Fitting an antibody to the strand edges of a Chloroflexota RNA-binding protein

A site built from β-strand edges and hydrophobic side chains poses two chemical problems at once. Its backbone groups need hydrogen-bond partners to replace the water they lose, while its nonpolar surface needs close packing that leaves nearby charges satisfied. The target here, an RNA-binding protein from Chloroflexota, presented such a site to an antibody Fv. All structures and binding effects described below were computed, and none was measured.

Target sequence: MVAKEGKMCLAKVYLSTNGQRELLVEEVTSLKIEGKMLHLRTLFGEQKEIAAAVREVDFQNSTITLDKLG

Starting design: VH: QVQLVQSGAEVKKPGSSVKVSCKASGGTLRKQAISWVRQAPGQGLEWMGWIISFGNLENYAQKFQGRVIITADESSNTAYMELNSLKSEDTAVYYCAKNRFRGRGSRPSLGGYYIDIWGQGTMVTVSS VL: DIVLTQTPLSLPVSLGDQASISCRSSQSLLDSDGNTYLHWYLQKPGQSPKLLIYKVSNRYSGVPDRFSGSGSGTDFTLKISRVEAEDLGVYFCSQTRLNDPVTFGAGTKLELK

The two are predicted to dock like this:
Amino acid sequence: MVAKEGKMCLAKVYLSTNGQRELLVEEVTSLKIEGKMLHLRTLFGEQKEIAAAVREVDFQNSTITLDKLG
Amino acid sequence: QVQLVQSGAEVKKPGSSVKVSCKASGGTLRKQAISWVRQAPGQGLEWMGWIISFGNLENYAQKFQGRVIITADESSNTAYMELNSLKSEDTAVYYCAKNRFRGRGSRPSLGGYYIDIWGQGTMVTVSS
Amino acid sequence: DIVLTQTPLSLPVSLGDQASISCRSSQSLLDSDGNTYLHWYLQKPGQSPKLLIYKVSNRYSGVPDRFSGSGSGTDFTLKISRVEAEDLGVYFCSQTRLNDPVTFGAGTKLELK
Repeated sequence: MVAKEGKMCLAKVYLSTNGQRELLVEEVTSLKIEGKMLHLRTLFGEQKEIAAAVREVDFQNSTITLDKLG
Repeated sequence: QVQLVQSGAEVKKPGSSVKVSCKASGGTLRKQAISWVRQAPGQGLEWMGWIISFGNLENYAQKFQGRVIITADESSNTAYMELNSLKSEDTAVYYCAKNRFRGRGSRPSLGGYYIDIWGQGTMVTVSS
Repeated sequence: DIVLTQTPLSLPVSLGDQASISCRSSQSLLDSDGNTYLHWYLQKPGQSPKLLIYKVSNRYSGVPDRFSGSGSGTDFTLKISRVEAEDLGVYFCSQTRLNDPVTFGAGTKLELK
């Protein structure tokens, strides 16, 4: 365990489409669920909104996989 | 086993804010999920939101959107809930609680979770 | 939001009685992983809620076997085979589907006649 994980709580976010998983953002600092929209912020300050649901949370690898809605 | 110890009771005026702390002992909040639940006197349980510490994945009840901020600080092993623009209706006991996700190892959970460990509660009284 | 409706809201009993508490969900609690995320809690006065049953029928550590849970889909039941004094209090059902806000039933007060 390194102290920088506690200081930098980053996640990798993947988008799942029809059984294929694609890296959407490598370094996410914030991800907020509002209805059927997710609002995310990257390490570089970029903000994105995506219509998606959380499919899985991987606590071992700190990854979040989303299913796109619509 | 993890224990969750919350900050002490608070008396607040309408319009102010409160920030309740929730310190983990006997374990770490690292790579954990924490819920906040409140209970007004003589009333049932009302979920406010949860946070997962990596990526700061946040989910809030619609009632509290825009008024509640849930954070986790892994370096101090403490979670926080801040409720703004307090009203008398916000008088309640506020609980932090640890979510337990199913699945371990290389097969992460695909579903939900359940709350298994609760803090002792923090009474917040909002009066003039 | 998923609404959980508990019945009855008050359940008077004598010690040694069987007790049955119902929780009905406004929609299926079966998740895509094949699990059903319906749980039962007991709260005694002045105490935090304590988990009794998770995922419909699994007794939490230290919970006596007189407690059992059952159900599927939208209809769930908590049963106590022989009520003891330590079982008195308010019982809540709760659901925790991943993409839905957590909700609780209004509670069922188990109390002496």

Binder residues carry the prefix HC for the heavy chain or LC for the light chain, and residues without a prefix belong to the target. Numbering is sequential along each chain and follows no antibody scheme.

In the starting model, CDR-H2 paired its backbone with the target strand around Leu31, while HC Ile52, HC Phe54 and HC Leu57 covered a hydrophobic surface that included Leu31, Ile33, Val57, Phe59 and Ile64. CDR-H3 lay against Glu56, Asp58 and Phe59, and CDR-L3 reached Ala53 and Val54. Each candidate was made from the best design so far and compared with it.

The first candidate carried aspartate in place of HC Gly55, whose backbone had hydrogen-bonded to those of Cys9, Ser30 and Leu31. It was a far poorer predicted binder. No reliable pose emerged, but a charged side chain was probably hard to accommodate where the two backbones approached so closely.

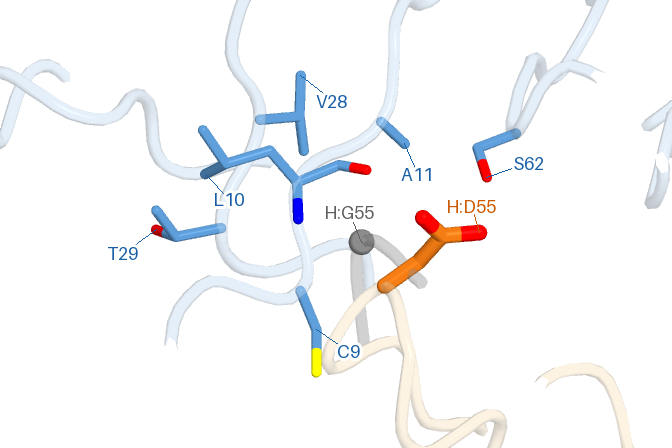
Aspartate in place of HC Gly55, overlaid on the earlier pose near Cys9 and Thr29, with the old residue gray, the new one orange and target residues blue. These views use one predicted model apiece and draw its polar contacts as dashes; a bond that most other predictions lack is treated as absent in the text.

Histidine was next put in place of HC Lys31, a CDR-H1 residue hydrogen-bonded to the backbone of Gln60. Predicted binding hardly moved, and the mutation was not kept. The histidine rested against Phe59, so one modest contact may simply have replaced another.

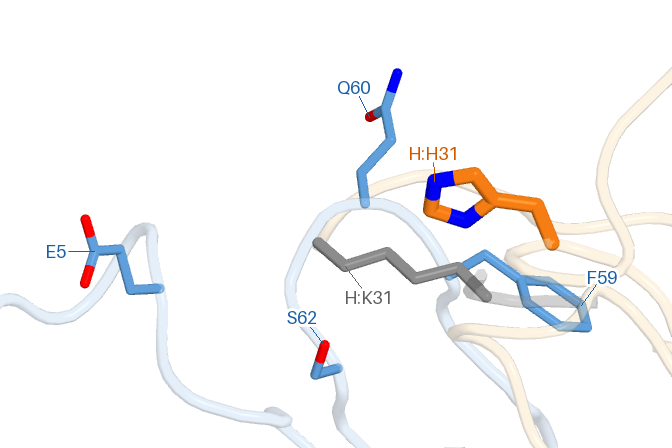
Histidine in place of HC Lys31, with Phe59, Gln60 and Ser62.

In CDR-H3, tyrosine was tried in place of HC Pro108, which had lain against Glu56 and Asp58. This candidate matched the starting design in silico and did not replace it. The pose shifted, with the tyrosine making a backbone hydrogen bond to Val57 and contacting Phe59. Losses elsewhere, including the contacts of HC Ile52 with Val57 and HC Phe54 with Ile64, perhaps offset the gains.

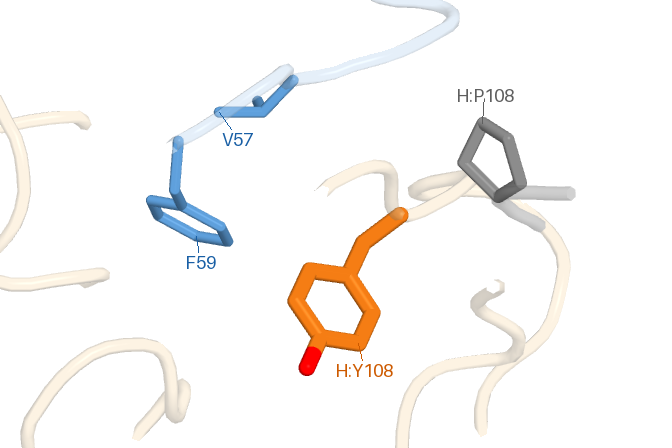
Tyrosine in place of HC Pro108 beside Val57 and Phe59, with the old binder overlaid on the new pose.

Serine in place of LC Asn99 altered a residue that had touched Ala53 and Val54 and hydrogen-bonded to the Val54 backbone. The prediction was essentially unchanged, and asparagine stayed. Serine only grazed Val54, which suggested that the hydrogen bond was dispensable or that new heavy-chain contacts with Ala11, Phe59 and Thr63 made up for it.

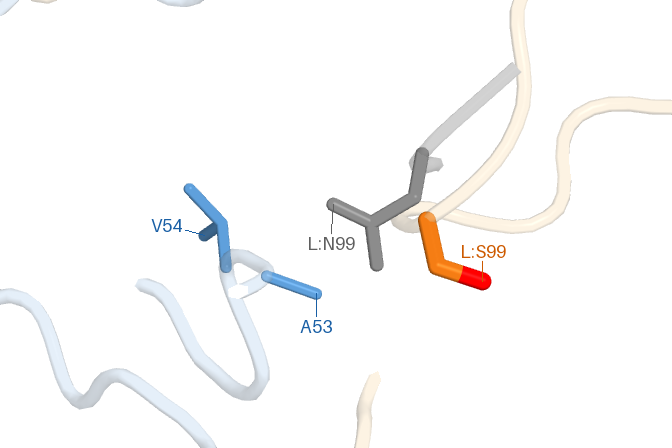
Serine in place of LC Asn99, with Ala53 and Val54.

The next candidate combined arginine in place of HC Phe54, tyrosine in place of HC Gly55, tyrosine in place of HC Phe101 and asparagine in place of HC Ser106. Beside the glycine's backbone bonds, HC Phe54 had covered Val57, Phe59, Ser62 and Ile64, while HC Phe101 had met Phe59 and HC Ser106 had skimmed Gln60. The combination underperformed severely in silico and could not be placed with confidence. Putting a charge on the hydrophobic patch was one plausible cause, although no mutation could be blamed individually.

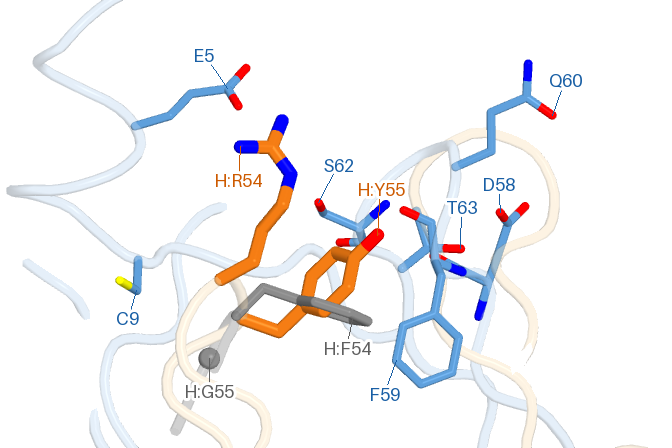
Arginine in place of HC Phe54 and tyrosine in place of HC Gly55, overlaid on the earlier pose near Cys9, Phe59 and Ser62.

Tyrosine was then put in place of HC Leu57, which had nestled among Leu31, Ile33 and Ile64. This was predicted to weaken binding greatly, and it left no dependable model of the complex. A recess lined with aliphatic groups probably suited leucine better than a longer, rigid ring with a polar tip.

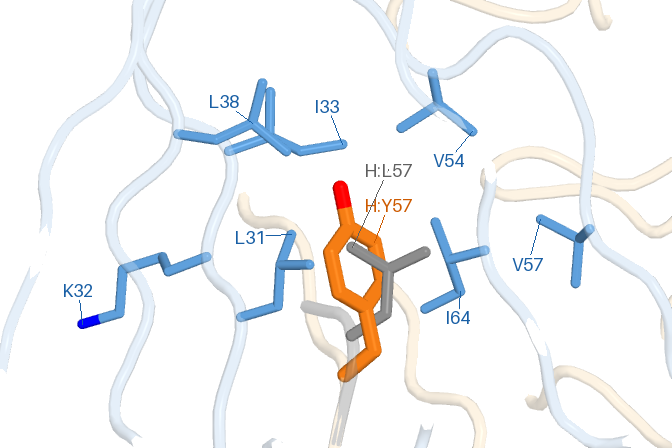
Tyrosine in place of HC Leu57, overlaid on the earlier pose among Leu31, Ile33 and Ile64.

Lysine in place of HC Ser109 changed a residue in only marginal contact with Glu56 and Val57. The candidate performed about as well as its parent in silico and was set aside. The lysine scarcely reached Glu56 and formed no salt bridge, so a nearby opposite charge was apparently not enough to help.

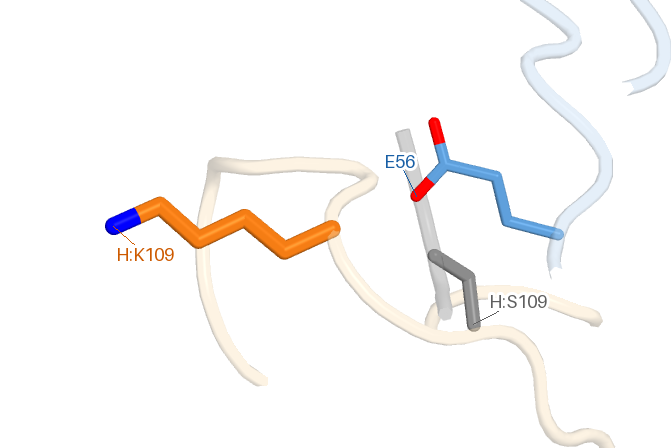
Lysine in place of HC Ser109 near Glu56, with the old binder overlaid on the new pose.

Tyrosine in place of HC Phe54 added a hydroxyl to the ring that lay on Val57, Phe59, Ser62 and Ile64. The result was a poorer predicted binder with an uncertain pose. The hydroxyl may have been forced to shed water without finding a hydrogen-bond partner.

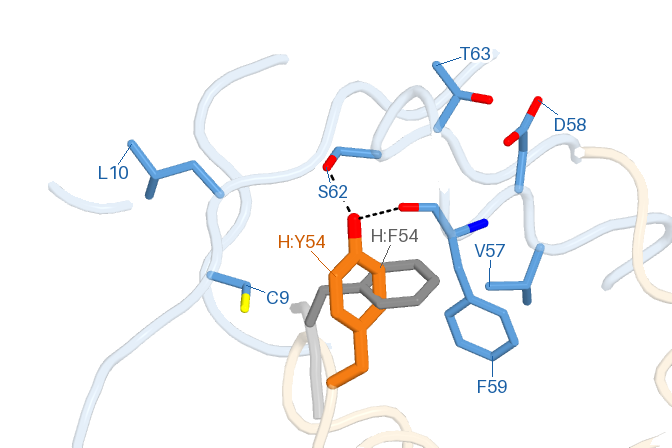
Tyrosine in place of HC Phe54, with Val57, Phe59 and Ser62.

Another candidate carried aspartate in place of HC Ser53, proline in place of both HC Gly55 and HC Leu57, and arginine in place of HC Ser109. The serines had made only glancing contacts, whereas the glycine and leucine had both engaged the Leu31 strand. Predicted binding fell steeply, and no credible pose remained. Proline lacks an amide hydrogen and restricts the backbone, so it could have disrupted strand pairing, but the four effects were not separable.

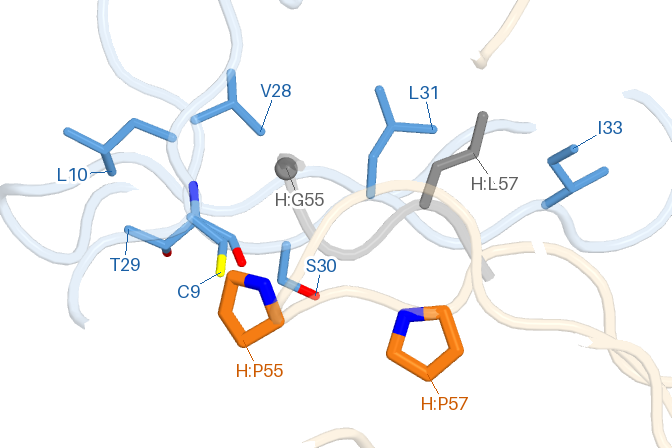
Proline in place of HC Gly55 and HC Leu57, overlaid on the earlier pose near Ser30, Leu31 and Ile33.

Proline in place of HC Ile52 was next combined with asparagine in place of HC Gly55, glycine in place of HC Pro108 and aspartate in place of LC Asn99. The isoleucine had touched Val57 and Phe59, and the others had met the Leu31 strand, the acidic pair Glu56 and Asp58, and the Val54 region, respectively. This candidate underperformed by a wide margin in silico. With three loops altered and no trustworthy pose, the cause could not be assigned.

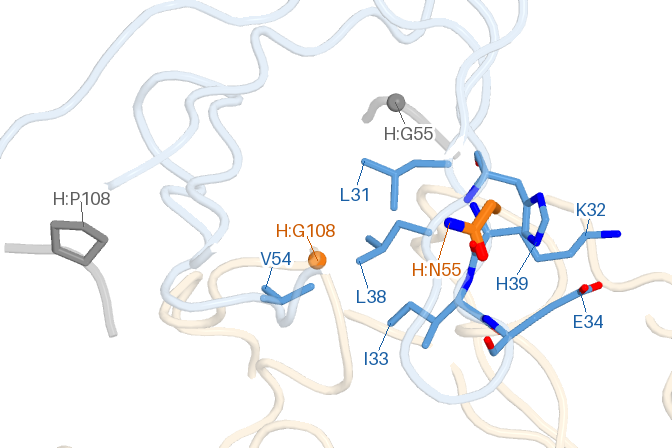
Asparagine in place of HC Gly55 and glycine in place of HC Pro108, overlaid on the earlier pose with Leu31, Ile33 and Val54.

Arginine was tried in place of HC Ser53, which had just brushed Cys9. The predicted effect was neutral, leaving the starting sequence as the best design so far. Arginine settled against Cys9 and HC Gly111 gained a backbone hydrogen bond to Arg55, but why these additions brought no benefit was unclear.

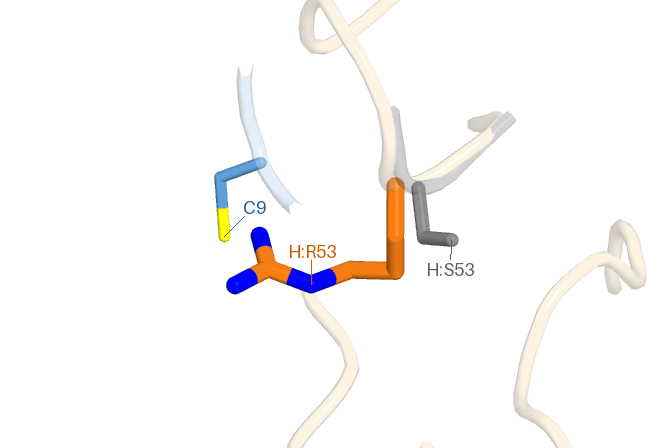
Arginine in place of HC Ser53, beside Cys9.

Isoleucine was then put in place of HC Pro108, the residue lying against Glu56 and Asp58. This candidate outperformed the starting design in silico and became the best design so far. The pose shifted, and the isoleucine contacted Phe59 while its backbone bonded to that of Val57. Further backbone bonds joined HC Ser106 to Phe59 and HC Tyr60 to Ile33, and HC Trp50 met Ile33. In exchange, HC Lys31 lost its bond to Gln60, HC Ile52 left Val57 and HC Phe54 left Ser62.

Removing proline freed an amide hydrogen and probably helped CDR-H3 pair with a second target strand. Yet tyrosine had made the same bond to Val57 without a predicted gain, so the side chain also seemed to matter. The β-branched isoleucine, which favors an extended backbone, may have fitted this arrangement better.

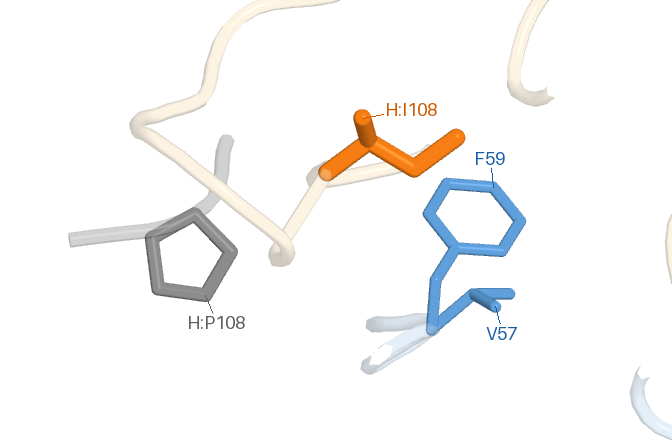
Isoleucine in place of HC Pro108 beside Val57 and Phe59, with the old binder overlaid on the new pose.

On this background, aspartate was put in place of HC Arg107, which lay along Glu56 and Asp58 and formed a salt bridge with the latter. The mutation was predicted to weaken binding and was dropped. Aspartate held no lasting contact with the target, and HC Gln65 lost a hydrogen bond to Glu34. Lost packing and repulsion from the two target carboxylates were both likely contributors.

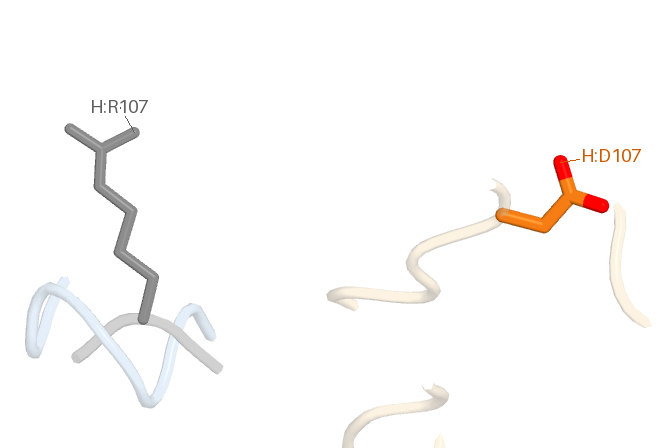
Aspartate in place of HC Arg107, with the old binder overlaid on the new pose and no target residue near enough to draw.

Tryptophan in place of HC Ser106 enlarged a residue that had hydrogen-bonded to Asp58, paired with the Phe59 backbone and touched Phe59 and Gln60. It made little predicted difference, and serine was retained. The backbone bond and both packing contacts survived, although the bond to Asp58 disappeared and HC Leu57 lost touch with Ile33. The position seemed to contribute mainly through its backbone.

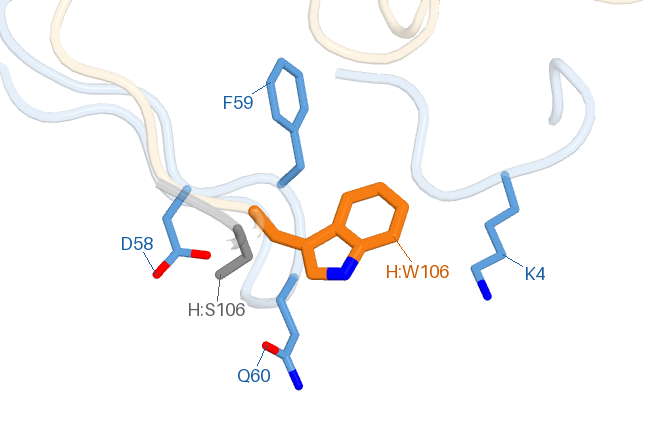
Tryptophan in place of HC Ser106, with Asp58, Phe59 and Gln60.

Arginine was next put in place of HC Gly55, which in the shifted pose merely grazed Met8. The candidate was a poorer predicted binder and was not carried forward. Arginine made only faint contacts with Cys9, Thr29, Ser30 and Leu31, probably too little to repay the cost of confining a flexible, charged side chain.

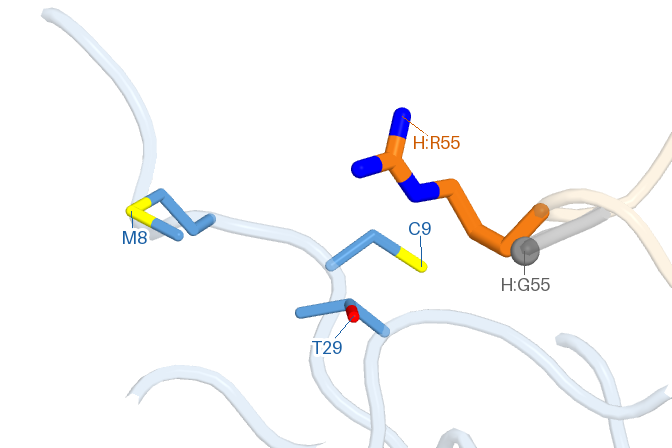
Arginine in place of HC Gly55, with Met8, Cys9 and Thr29.

The following candidate carried tyrosine in place of HC Gly55, starting from the same slight contact with Met8. It was a better predicted binder and became the best design so far. The ring lay against Cys9, Ala11, Val57, Phe59, Ser62 and Ile64, and the tyrosine hydrogen-bonded to the backbones of Asp58 and Thr63. HC Ile108 also gained packing against Val57.

Tyrosine appeared to suit a hydrophobic pocket with polar backbone groups in reach, a setting less hospitable to aspartate or arginine. The same mutation had belonged to a far poorer predicted binder earlier, but there it came with three others and was made before the pose shifted, when HC Phe54 of the parent occupied much of this surface. Either difference could have accounted for the contrast.

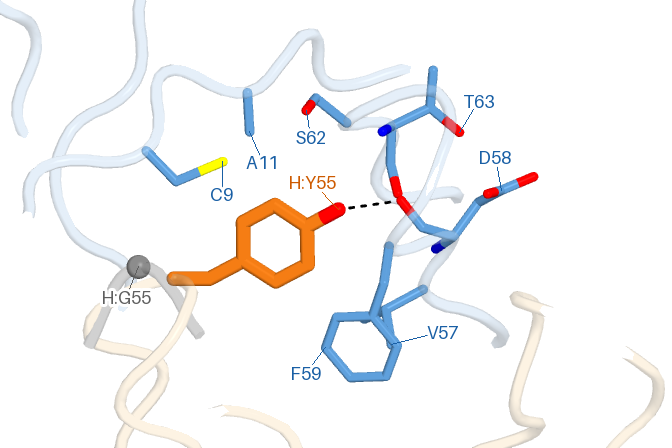
Tyrosine in place of HC Gly55, with Ala11, Val57, Asp58, Phe59 and Thr63.

Isoleucine was then tried in place of HC Arg107, which now rested on Glu56 and Asp58 without a salt bridge. Predicted binding stayed level, and arginine remained. Isoleucine kept both contacts, which together with the aspartate result suggested that this position could do without a positive charge but tolerated a negative one poorly.

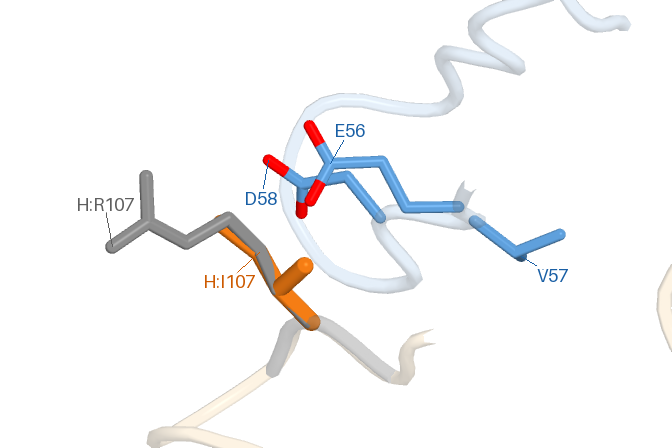
Isoleucine in place of HC Arg107, with Glu56, Val57 and Asp58.

A further candidate combined serine in place of HC Arg30, methionine in place of HC Phe101, tyrosine in place of HC Ser109 and aspartate in place of HC Gly111. The phenylalanine no longer had a stable target contact, and the others had only brushed the target: HC Arg30 at Lys7, HC Ser109 at Arg55 and Glu56, and HC Gly111 at Arg55. Together the mutations were predicted to strengthen binding, and all four were kept. Only HC Tyr109 made a steady contact, lying against Glu56, while HC Arg107 lost its packing on Glu56 and HC Ile108 its packing on Val57. The new ring may have helped, but no candidate isolated its contribution.

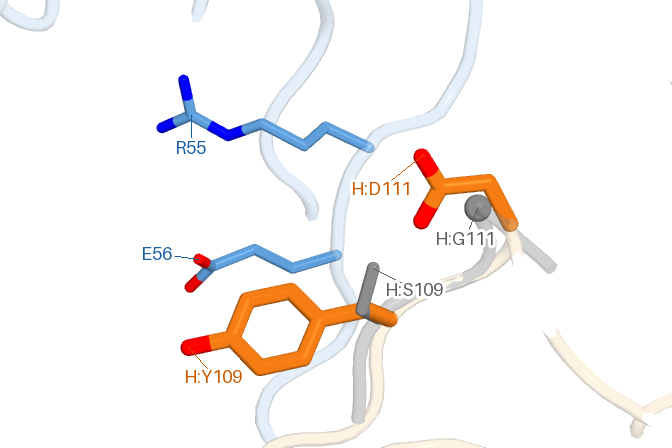
Tyrosine in place of HC Ser109 and aspartate in place of HC Gly111, with Arg55 and Glu56.

That candidate was the best design overall, a far better predicted binder than the start, with a confidently modelled interface. Its new residues were HC Ser30, HC Tyr55, HC Met101, HC Ile108, HC Tyr109 and HC Asp111, and its light chain was unchanged.

Final design: VH: QVQLVQSGAEVKKPGSSVKVSCKASGGTLSKQAISWVRQAPGQGLEWMGWIISFYNLENYAQKFQGRVIITADESSNTAYMELNSLKSEDTAVYYCAKNRMRGRGSRIYLDGYYIDIWGQGTMVTVSS VL: DIVLTQTPLSLPVSLGDQASISCRSSQSLLDSDGNTYLHWYLQKPGQSPKLLIYKVSNRYSGVPDRFSGSGSGTDFTLKISRVEAEDLGVYFCSQTRLNDPVTFGAGTKLELK

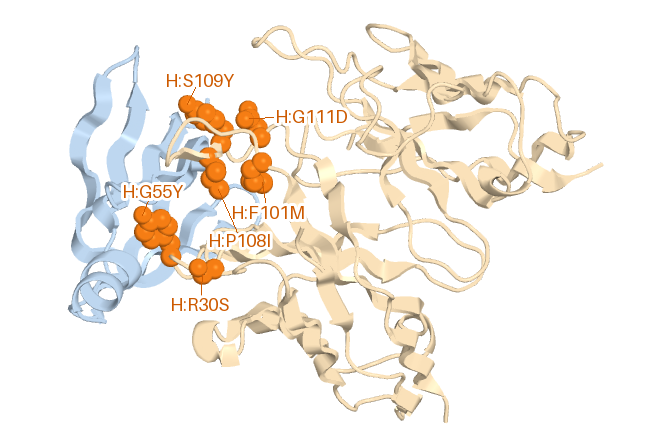
The whole final complex, with the target pale blue, the binder pale orange and side chains that differ from the start as orange spheres.

Taken together, the predictions favored a binder that paired its backbone with two stretches of the target and filled the hydrophobic surface between them. HC Asn56, HC Glu58 and HC Tyr60 bonded along Leu31 and Ile33, while HC Ser106, HC Ile108 and HC Leu110 bonded to Phe59, Val57 and Arg55. The preferred side chains were a β-branched hydrophobe at HC 108 and, in the resulting pose, a tyrosine at HC 55 that could both pack and hydrogen-bond. In the starting pose, phenylalanine at HC 54 and leucine at HC 57 were each preferred to tyrosine. At HC 107, either arginine or isoleucine could cover the acidic pair, and tyrosine at HC 109 was supported only as part of a group.

The predictions disfavored charged residues at HC 55, an acid facing Glu56 and Asp58, and the combinations that brought proline into CDR-H2 or arginine to HC 54. The single mutations tried at HC 31, HC 53, HC 106, HC 109 and LC 99 changed little, so these positions appeared more forgiving than those that met the hydrophobic center of the site.